Changes to a minibinder against ADP-ribosylation/crystallin J1

The target is ADP-ribosylation/crystallin J1: MNPIVRIVEGRVLLPTGAWEVLPDVHRDIRGHDFYPPFPDLAGIPALGSTASVPPPARTLHIHYSIPAEQFDWYVAELDPATGQAFGWLRAGGPYGEWGDFILGELEAFVRTADGRHRGQPEAPQLIQRDTSFKAAPAALCLPAPTI

The starting binder is: MRRVEAFDPDRGYRYRLDRDDRSPYGLVRAYLFDPDGRELFRPIILLFARSDPDDLDDVDLADRVARLYERLIRAAERRRA

Predicted complex (target, then binder):
């Protein structure tokens, strides 16, 4: 089996039979892998598994953002078969909320200008993975008050 | 607030998408209801690019969300096997 896990009809057969690889459709433009290395993905708790953990104490494993835009997604739980995640997010303001989102939709997100420079290519705005992010409790890493 | 609705005749499921007016980037809350009107999943928060006047096509958005829910339903069914 090739160590690089790739999507085959939206799924990958792992030695355990448990994992689906999420696509990386904009890798060339983003300049880094949208998904963390497989061991980090495999270590993220299943959906619902941190329900009894107080929010400030939940471990966040991945940070996605639109830099300088107050758009942030932090992943606490993941179903790798579907890309459904539970975590903390904010979208265009200082306040966030805990909720569900889909990693594949973040991966695919692109904001292109409305054609202001017709005939010229514009760099698309993509959601970036914070490749320096280390798993940490929400209280230590969230950018806004968590209470 | 803009609401988009769609219906899956095979399962009787109803999809609802509510656009969050507080988001300049087209934040959408997606819901899936069974035939009895009960939510099958917690709402899913989605971000779609928004261009004024080129709003995201409602048909394309509803189709993307329907395909998303098909994947979630299938995954849930597999886990119960």
């Amino acid at each position: 089996m090739n160590p690089i896990v790739r999507i085959v009809e939206g799924r990958v057969l792992l030695p355990t039979g448990a994992w689906e690889v999420l696509p990386d459709v904009h890798r060339d433009i983003r300049g880094h892998d949208f998904y963390p290395p497989f061991p980090d993905l495999a270590g993220i708790p299943a959906l619902g598994s941190t329900a009894s953990v107080p929010p400030p104490a939940r471990t966040l494993h991945i940070h996605y953002s639109i830099p300088a835009e107050q758009f942030d997604w932090y992943v606490a739980e993941l179903d790798p078969a579907t890309g459904q995640a539970f975590g903390w997010l904010r979208a265009g303001g200082p306040y966030g909320e805990w909720g569900d989102f889909i990693l594949g939709e973040l991966e695919a997100f692109v904001r292109t200008a409305d054609g202001r420079h017709r005939g010229q290519p514009e760099a698309p705005q993509l959601i970036q993975r914070d490749t320096s992010f280390k798993a940490a409790p929400a209280a230590l890493c969230l950018p806004a008050p968590t209470i | 607030m803009r609401r988009v609705e769609a219906f899956d005749p095979d399962r009787g499921y109803r999809y609802r998408l509510d656009r969050d007016d507080r988001s300049p980037y087209g934040l959408v809350r997606a819901y899936l209801f069974d035939p009895d009107g009960r939510e099958l999943f917690r709402p899913i928060i989605l971000l779609f690019a928004r261009s004024d006047p080129d709003d995201l096509d409602d048909v394309d958005l509803a189709d993307r969300v329907a395909r998303l829910y098909e994947r979630l339903i299938r995954a849930a069914e597999r886990r119960r096997a």

Every structure and outcome here comes from computational prediction, with nothing measured in a lab.

1. Problem: What happens when the starting binder, the first baseline, takes L to A at position 27 in strand 3 and L to R at position 46 in strand 4? Solution: Predicted binding is much weaker, so the baseline stays. A27 loses the leucine's packing against target A91. R46 forms a salt bridge with target E105, but binder R64 loses its own, so the new charge may merely replace an existing pairing.

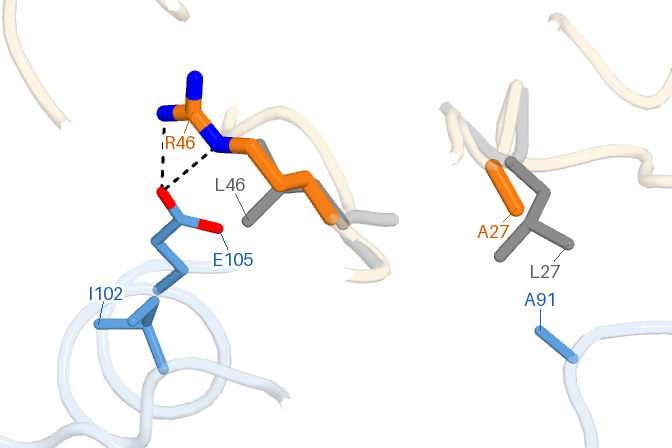
L to R at position 46 and L to A at position 27, with old side chains gray, new ones orange, and target A91, I102 and E105 blue. Only one of the repeated predictions is pictured each time, with dashes for its possible hydrogen bonds; the text counts only contacts that most of the models share.

2. Problem: How does the binder fare with L to Y at both position 47 in strand 4 and position 72 in helix 1? Solution: This variant has far lower predicted affinity and is dropped. Y47 still lies against target F71, W73 and F109 and adds a hydrogen bond to target R111. Y72 keeps target T82 but loses Q84. The larger rings may fit less well than leucine, though neither can be blamed alone.

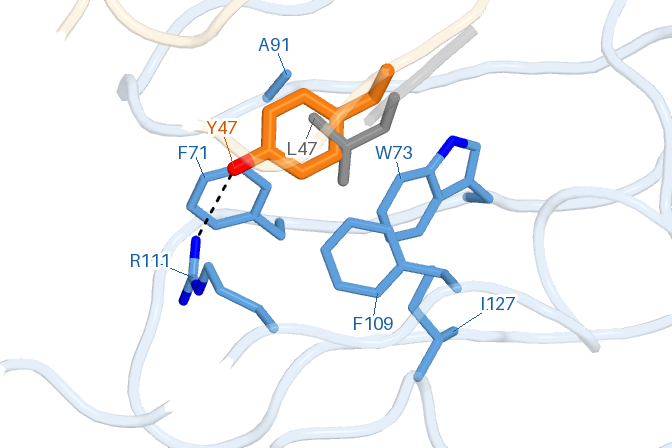
L to Y at position 47, among target F71, W73, F109 and R111.

3. Problem: What follows from S to P at position 23, in a loop, and F to L at position 48 in strand 4? Solution: Predicted binding is stronger, and this variant becomes the baseline. The contacts do not explain the gain: P23 gives up a faint contact with target A91, L48 only grazes target F109, and binder I44 loses its packing against target D100. Proline may help by stiffening the loop.

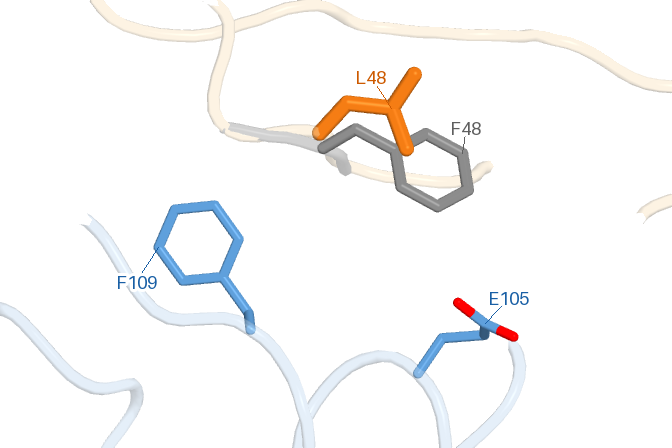
F to L at position 48, beside target E105 and F109.

4. Problem: What if strand 4 takes L to V at position 46 and L to M at position 47? Solution: Predicted affinity is lower, and neither change is kept. The shorter V46 only brushes target E105, against which the leucine rests. M47 still meets target F71, W73 and F109. Reduced reach at 46 or the cost of ordering a flexible methionine could account for the decline.

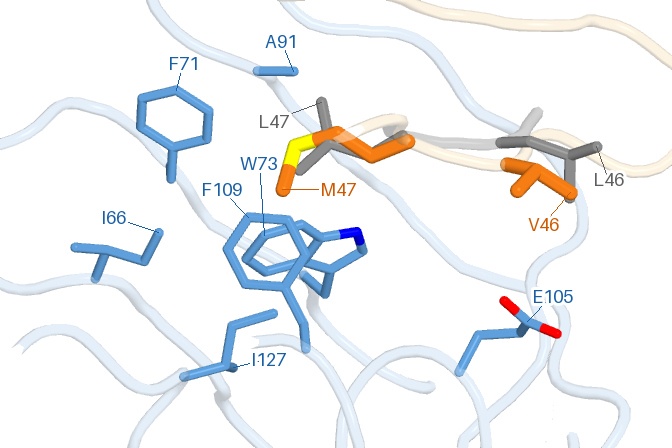
L to M at position 47 and L to V at position 46, with target F71, W73, E105 and F109.

5. Problem: In the same strand, what comes of I to L at position 45 and L to A at position 47? Solution: The result is weaker predicted binding, so the baseline holds. L45 preserves the contacts with target L89 and E97 and the backbone hydrogen bond to target D100. A47, however, hardly reaches the target's aromatic cluster. The binder shifts, and its L72 leaves target Q84. Lost hydrophobic packing at 47 is a plausible cause, though it is not tested alone.

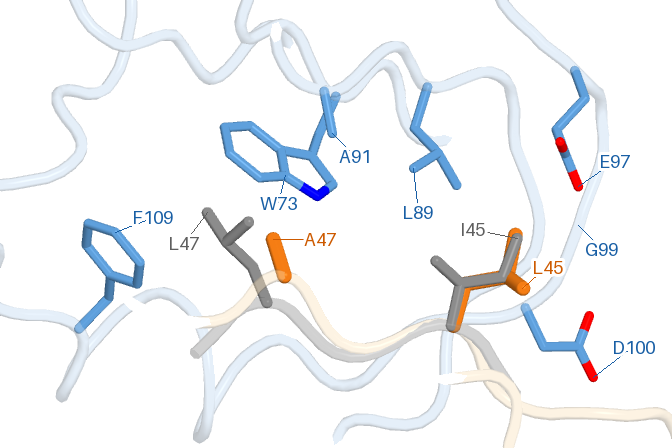
I to L at position 45 and L to A at position 47, with target W73, L89, E97, D100 and F109.

6. Problem: What is the effect of I to H at position 45 in strand 4 with L to I at position 68 in helix 1? Solution: Predicted affinity is higher, and both changes enter the baseline. H45 loses packing against target E97 but keeps target L89 and the backbone pairing with target D100, and adds a hydrogen bond to that residue's backbone. I68 retains target I102 and also reaches E105. Either the polar bond or the broader helix contact could contribute.

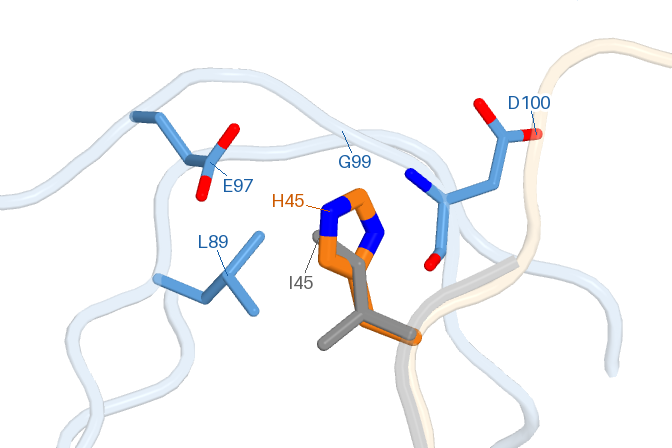
I to H at position 45, near target L89, E97, G99 and D100.

7. Problem: How do R to N at loop position 42 and L to Y at helix position 72 compare with the baseline? Solution: They make predicted binding much weaker and are set aside. Neutral N42 hydrogen-bonds to target D100 but cannot reproduce arginine's salt bridge. Y72 trades target T82 for I102 while keeping Q84. Both the missing charge pair and the bulkier helix residue may matter.

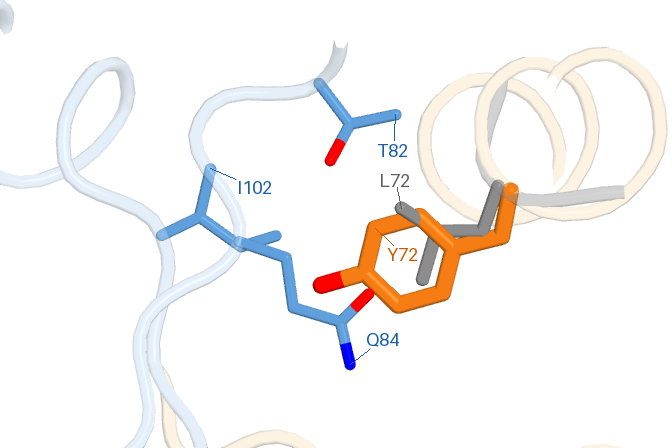
L to Y at position 72, facing target T82, Q84 and I102.

8. Problem: What about L to R at position 46 in strand 4, paired with S to W at loop position 51? Solution: Predicted affinity is far lower, leaving the baseline in place. Again R46 pairs with target E105 while binder R64 loses that salt bridge, suggesting competition for one carboxylate. W51 merely skims target R116, as serine does T112. The binder moves and gains some contacts elsewhere, but its P24 comes off target R111.

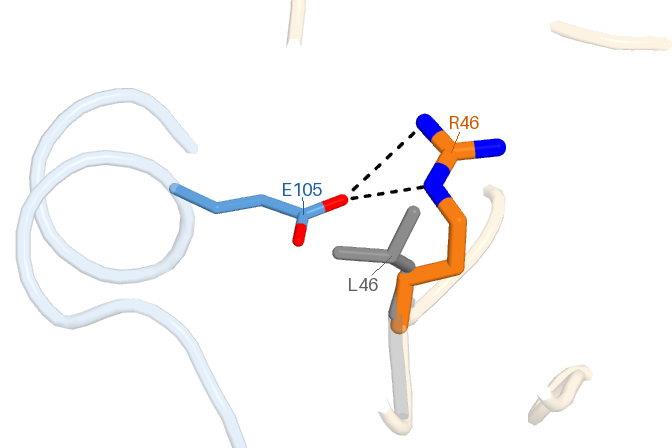
L to R at position 46, next to target E105.

9. Problem: What results from L to M at position 47 in strand 4 and R to Q at position 78 in helix 1? Solution: Weaker predicted binding rules this variant out. M47 keeps the same aromatic partners, Q78 loses a marginal contact with target T16, and binder P24 leaves target R111. Both variants with M47 fall behind, hinting that branched leucine fits better, although each carries another change.

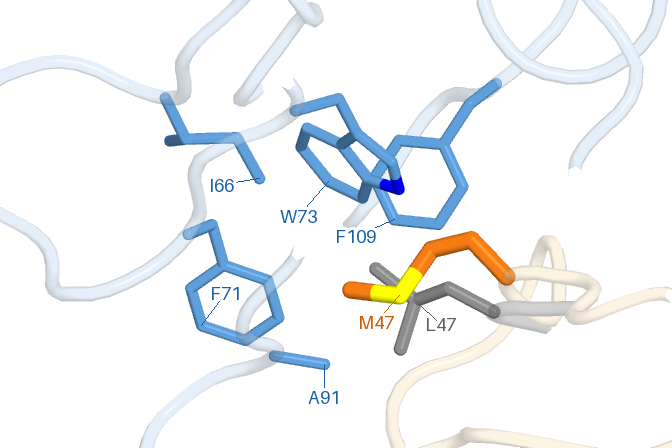
L to M at position 47, surrounded by target I66, F71, W73, A91 and F109.

10. Problem: How does the binder respond to G to V at position 26 in strand 3 and R to A at position 74 in helix 1? Solution: Binding is predicted to be stronger, making this the baseline. Neither position holds a steady target contact before or after, but binder R42 gains packing against target F86, and binder H45 against target E97. Valine suits strands and alanine suits helices, so the benefit may come through the binder's own fold.

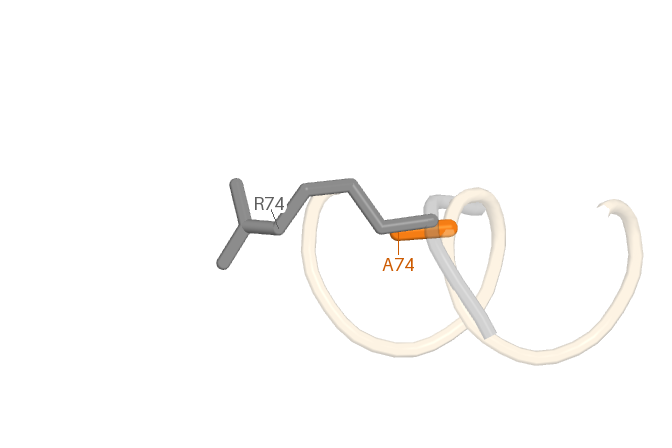
R to A at position 74, with no target residue near enough to be drawn.

11. Problem: What do R to K at position 29 in strand 3 and R to A at position 71 in helix 1 do? Solution: Predicted affinity is about the same, and the baseline is retained. K29 loses the salt bridge to target E97, while position 71 remains at the fringe of target T82. That bridge may contribute little, unless the alanine offsets its loss.

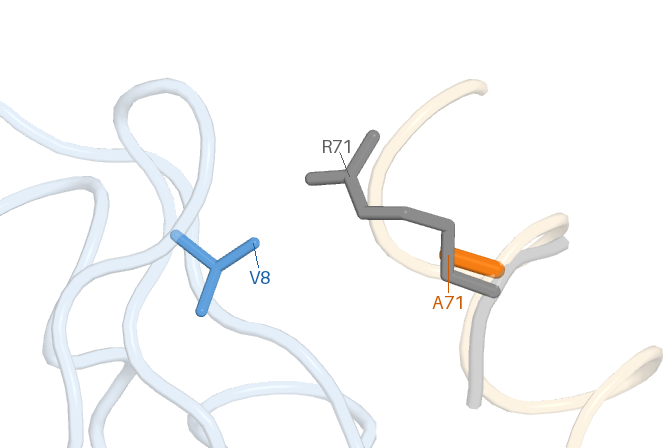
R to A at position 71, shown with target V8.

12. Problem: What happens with A to G at position 6 in strand 1 and L to Q at position 72 in helix 1? Solution: Predicted binding is weaker, so both are discarded. Q72 keeps target T82 and Q84 and even hydrogen-bonds to the latter. Position 6 has no lasting target contact either way. Burying a polar amide may cost more than its bond returns, or glycine may loosen the strand.

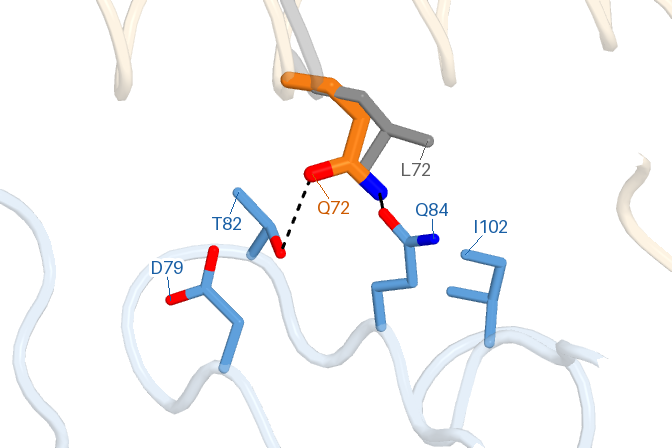
L to Q at position 72, near target D79, T82, Q84 and I102.

13. Problem: In the loop before strand 4, what follows from F to Y at position 41 and P to V at position 43? Solution: The variant is dropped for much lower predicted affinity. Y41 stays peripheral, while V43 settles against target D100 and I102. The binder repositions, and its R42 leaves target F86 and switches its salt bridge from target D100 to E97. Proline may have been holding the loop in a more favorable shape.

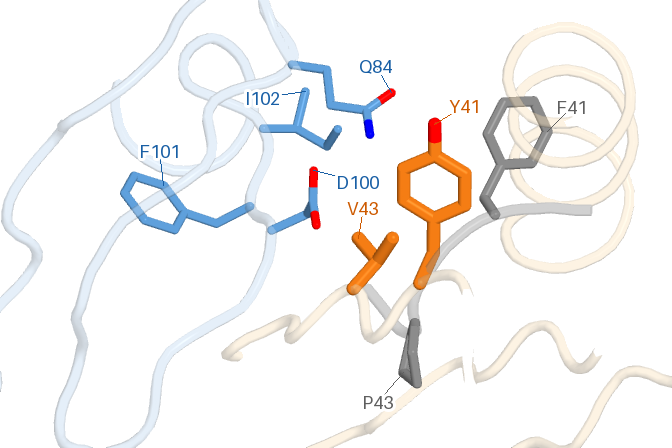
P to V at position 43 and F to Y at position 41, with target Q84, D100, F101 and I102.

14. Problem: What if R to F at loop position 42 accompanies L to I at position 48 in strand 4? Solution: Predicted binding is far weaker, and the baseline stands. F42 lies against target F86 and W98 but loses D100, salt bridge included. I48 loses only glancing contacts, and binder L72 slips off target Q84. Aromatic packing seems a poor substitute for the charge pair.

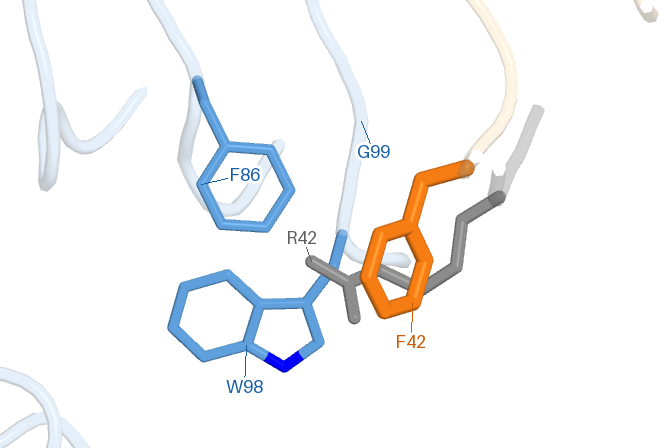
R to F at position 42 near target F86, W98 and G99, with the old binder overlaid on the new pose.

15. Problem: How does a variant with H to R at position 45 in strand 4 and R to Y at position 64 in helix 1 fare? Solution: Predicted binding is essentially unchanged, and the variant is not adopted. R45 keeps the backbone pairing with target D100, exchanging histidine's extra hydrogen bond for a salt bridge to target E97. Y64 replaces the salt bridge to target E105 with a hydrogen bond and packing. These trades may roughly balance.

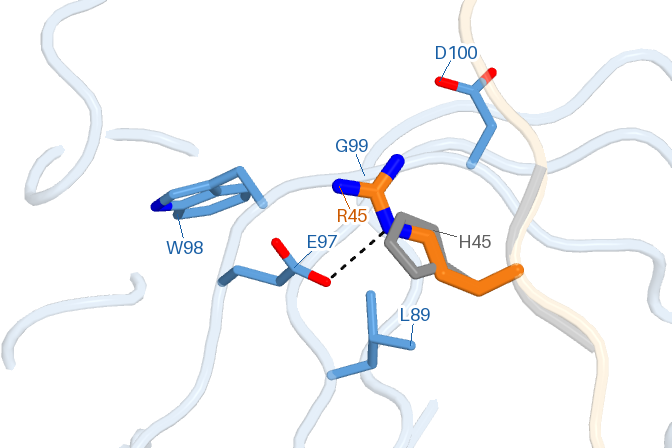
H to R at position 45, beside target L89, E97 and D100.

16. Problem: What comes of R to W at loop position 42 with L to Q at helix position 72? Solution: Affinity is predicted to be much lower, so neither carries forward. Like phenylalanine, W42 meets target F86 and W98 and forfeits the salt bridge to target D100. Q72 hydrogen-bonds to that aspartate instead of resting on target T82 and Q84. The loss again suggests that arginine matters at 42, though the helix change may share the cost.

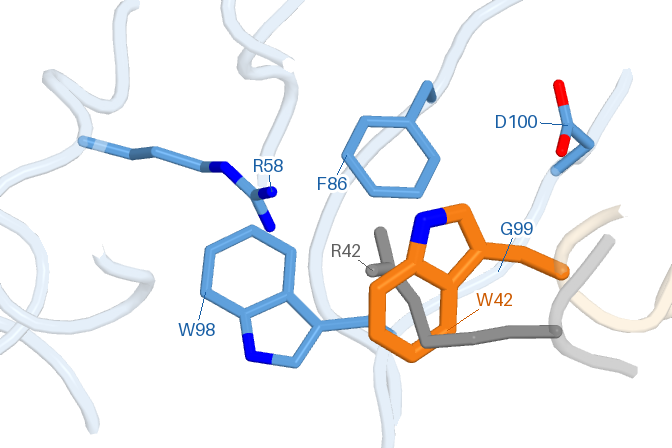
R to W at position 42 near target F86, W98 and D100, with the old binder superimposed on the new pose.

17. Problem: Within helix 1, what is the effect of R to P at position 64 and L to H at position 72? Solution: Predicted binding is much weaker, and the baseline remains. P64 touches target R6 and I102 but loses the salt bridge to target E105, while H72 scarcely reaches target Q84. The binder shifts, and its R71 replaces its R79 as the partner of target D79. Proline may distort the helix, compounding the lost packing at 72.

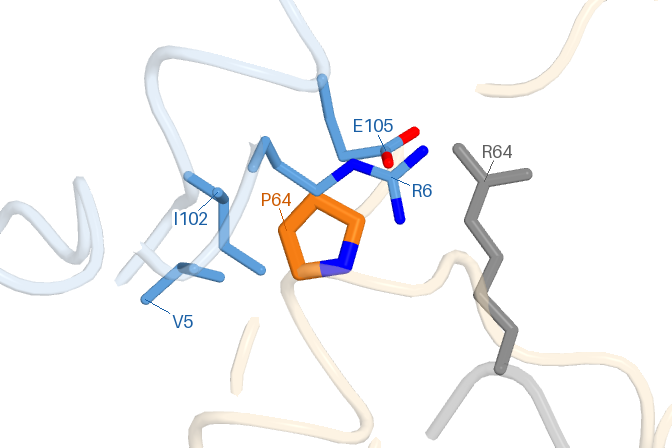
R to P at position 64 near target V5, R6, I102 and E105, with the old binder laid over the new pose.

The best design overall is variant 10, with far stronger predicted binding than the start. It carries S to P at position 23, G to V at 26, I to H at 45, F to L at 48, L to I at 68 and R to A at 74.

Its sequence is: MRRVEAFDPDRGYRYRLDRDDRPPYVLVRAYLFDPDGRELFRPIHLLLARSDPDDLDDVDLADRVARIYERLIAAAERRRA

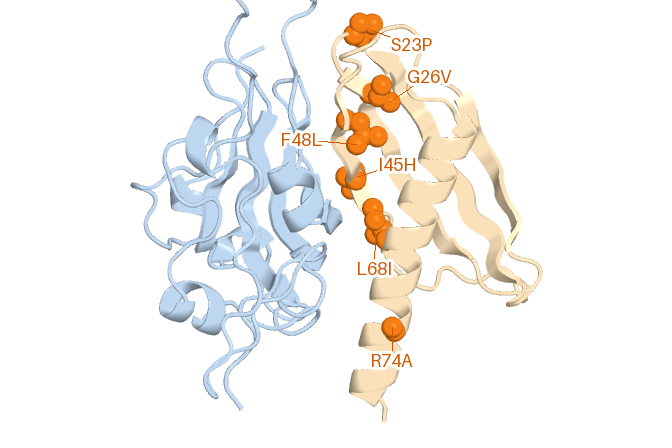
The whole final complex, with the target pale blue, the binder pale orange and side chains that differ from the start as orange spheres.

What does this target want from a binder? The predictions favor a strand that pairs with the backbone of target D100 through position 45, where histidine adds a hydrogen bond and arginine also appears tolerated. They favor leucine at 47 against target F71, W73 and F109, with binder Y25 covering part of the same cluster and binder L27 against target A91. On the helix, they favor aliphatic side chains: I68 against target I102 and E105, and L72 against target T82 and Q84. Binder arginines meet the surrounding acidic residues. R42 with target D100 looks the most important, while the bridges from binder R29 and R64 seem more replaceable. Residues that may steady the fold, such as binder P23, V26 and A74, also accompany gains.

The predictions argue against replacing binder R42, P43, L47 or L72, placing arginine at 46, or putting proline in the helix, and a new hydrogen bond is no guarantee of higher predicted affinity. Because every variant combines two changes, these preferences for single positions remain inferences.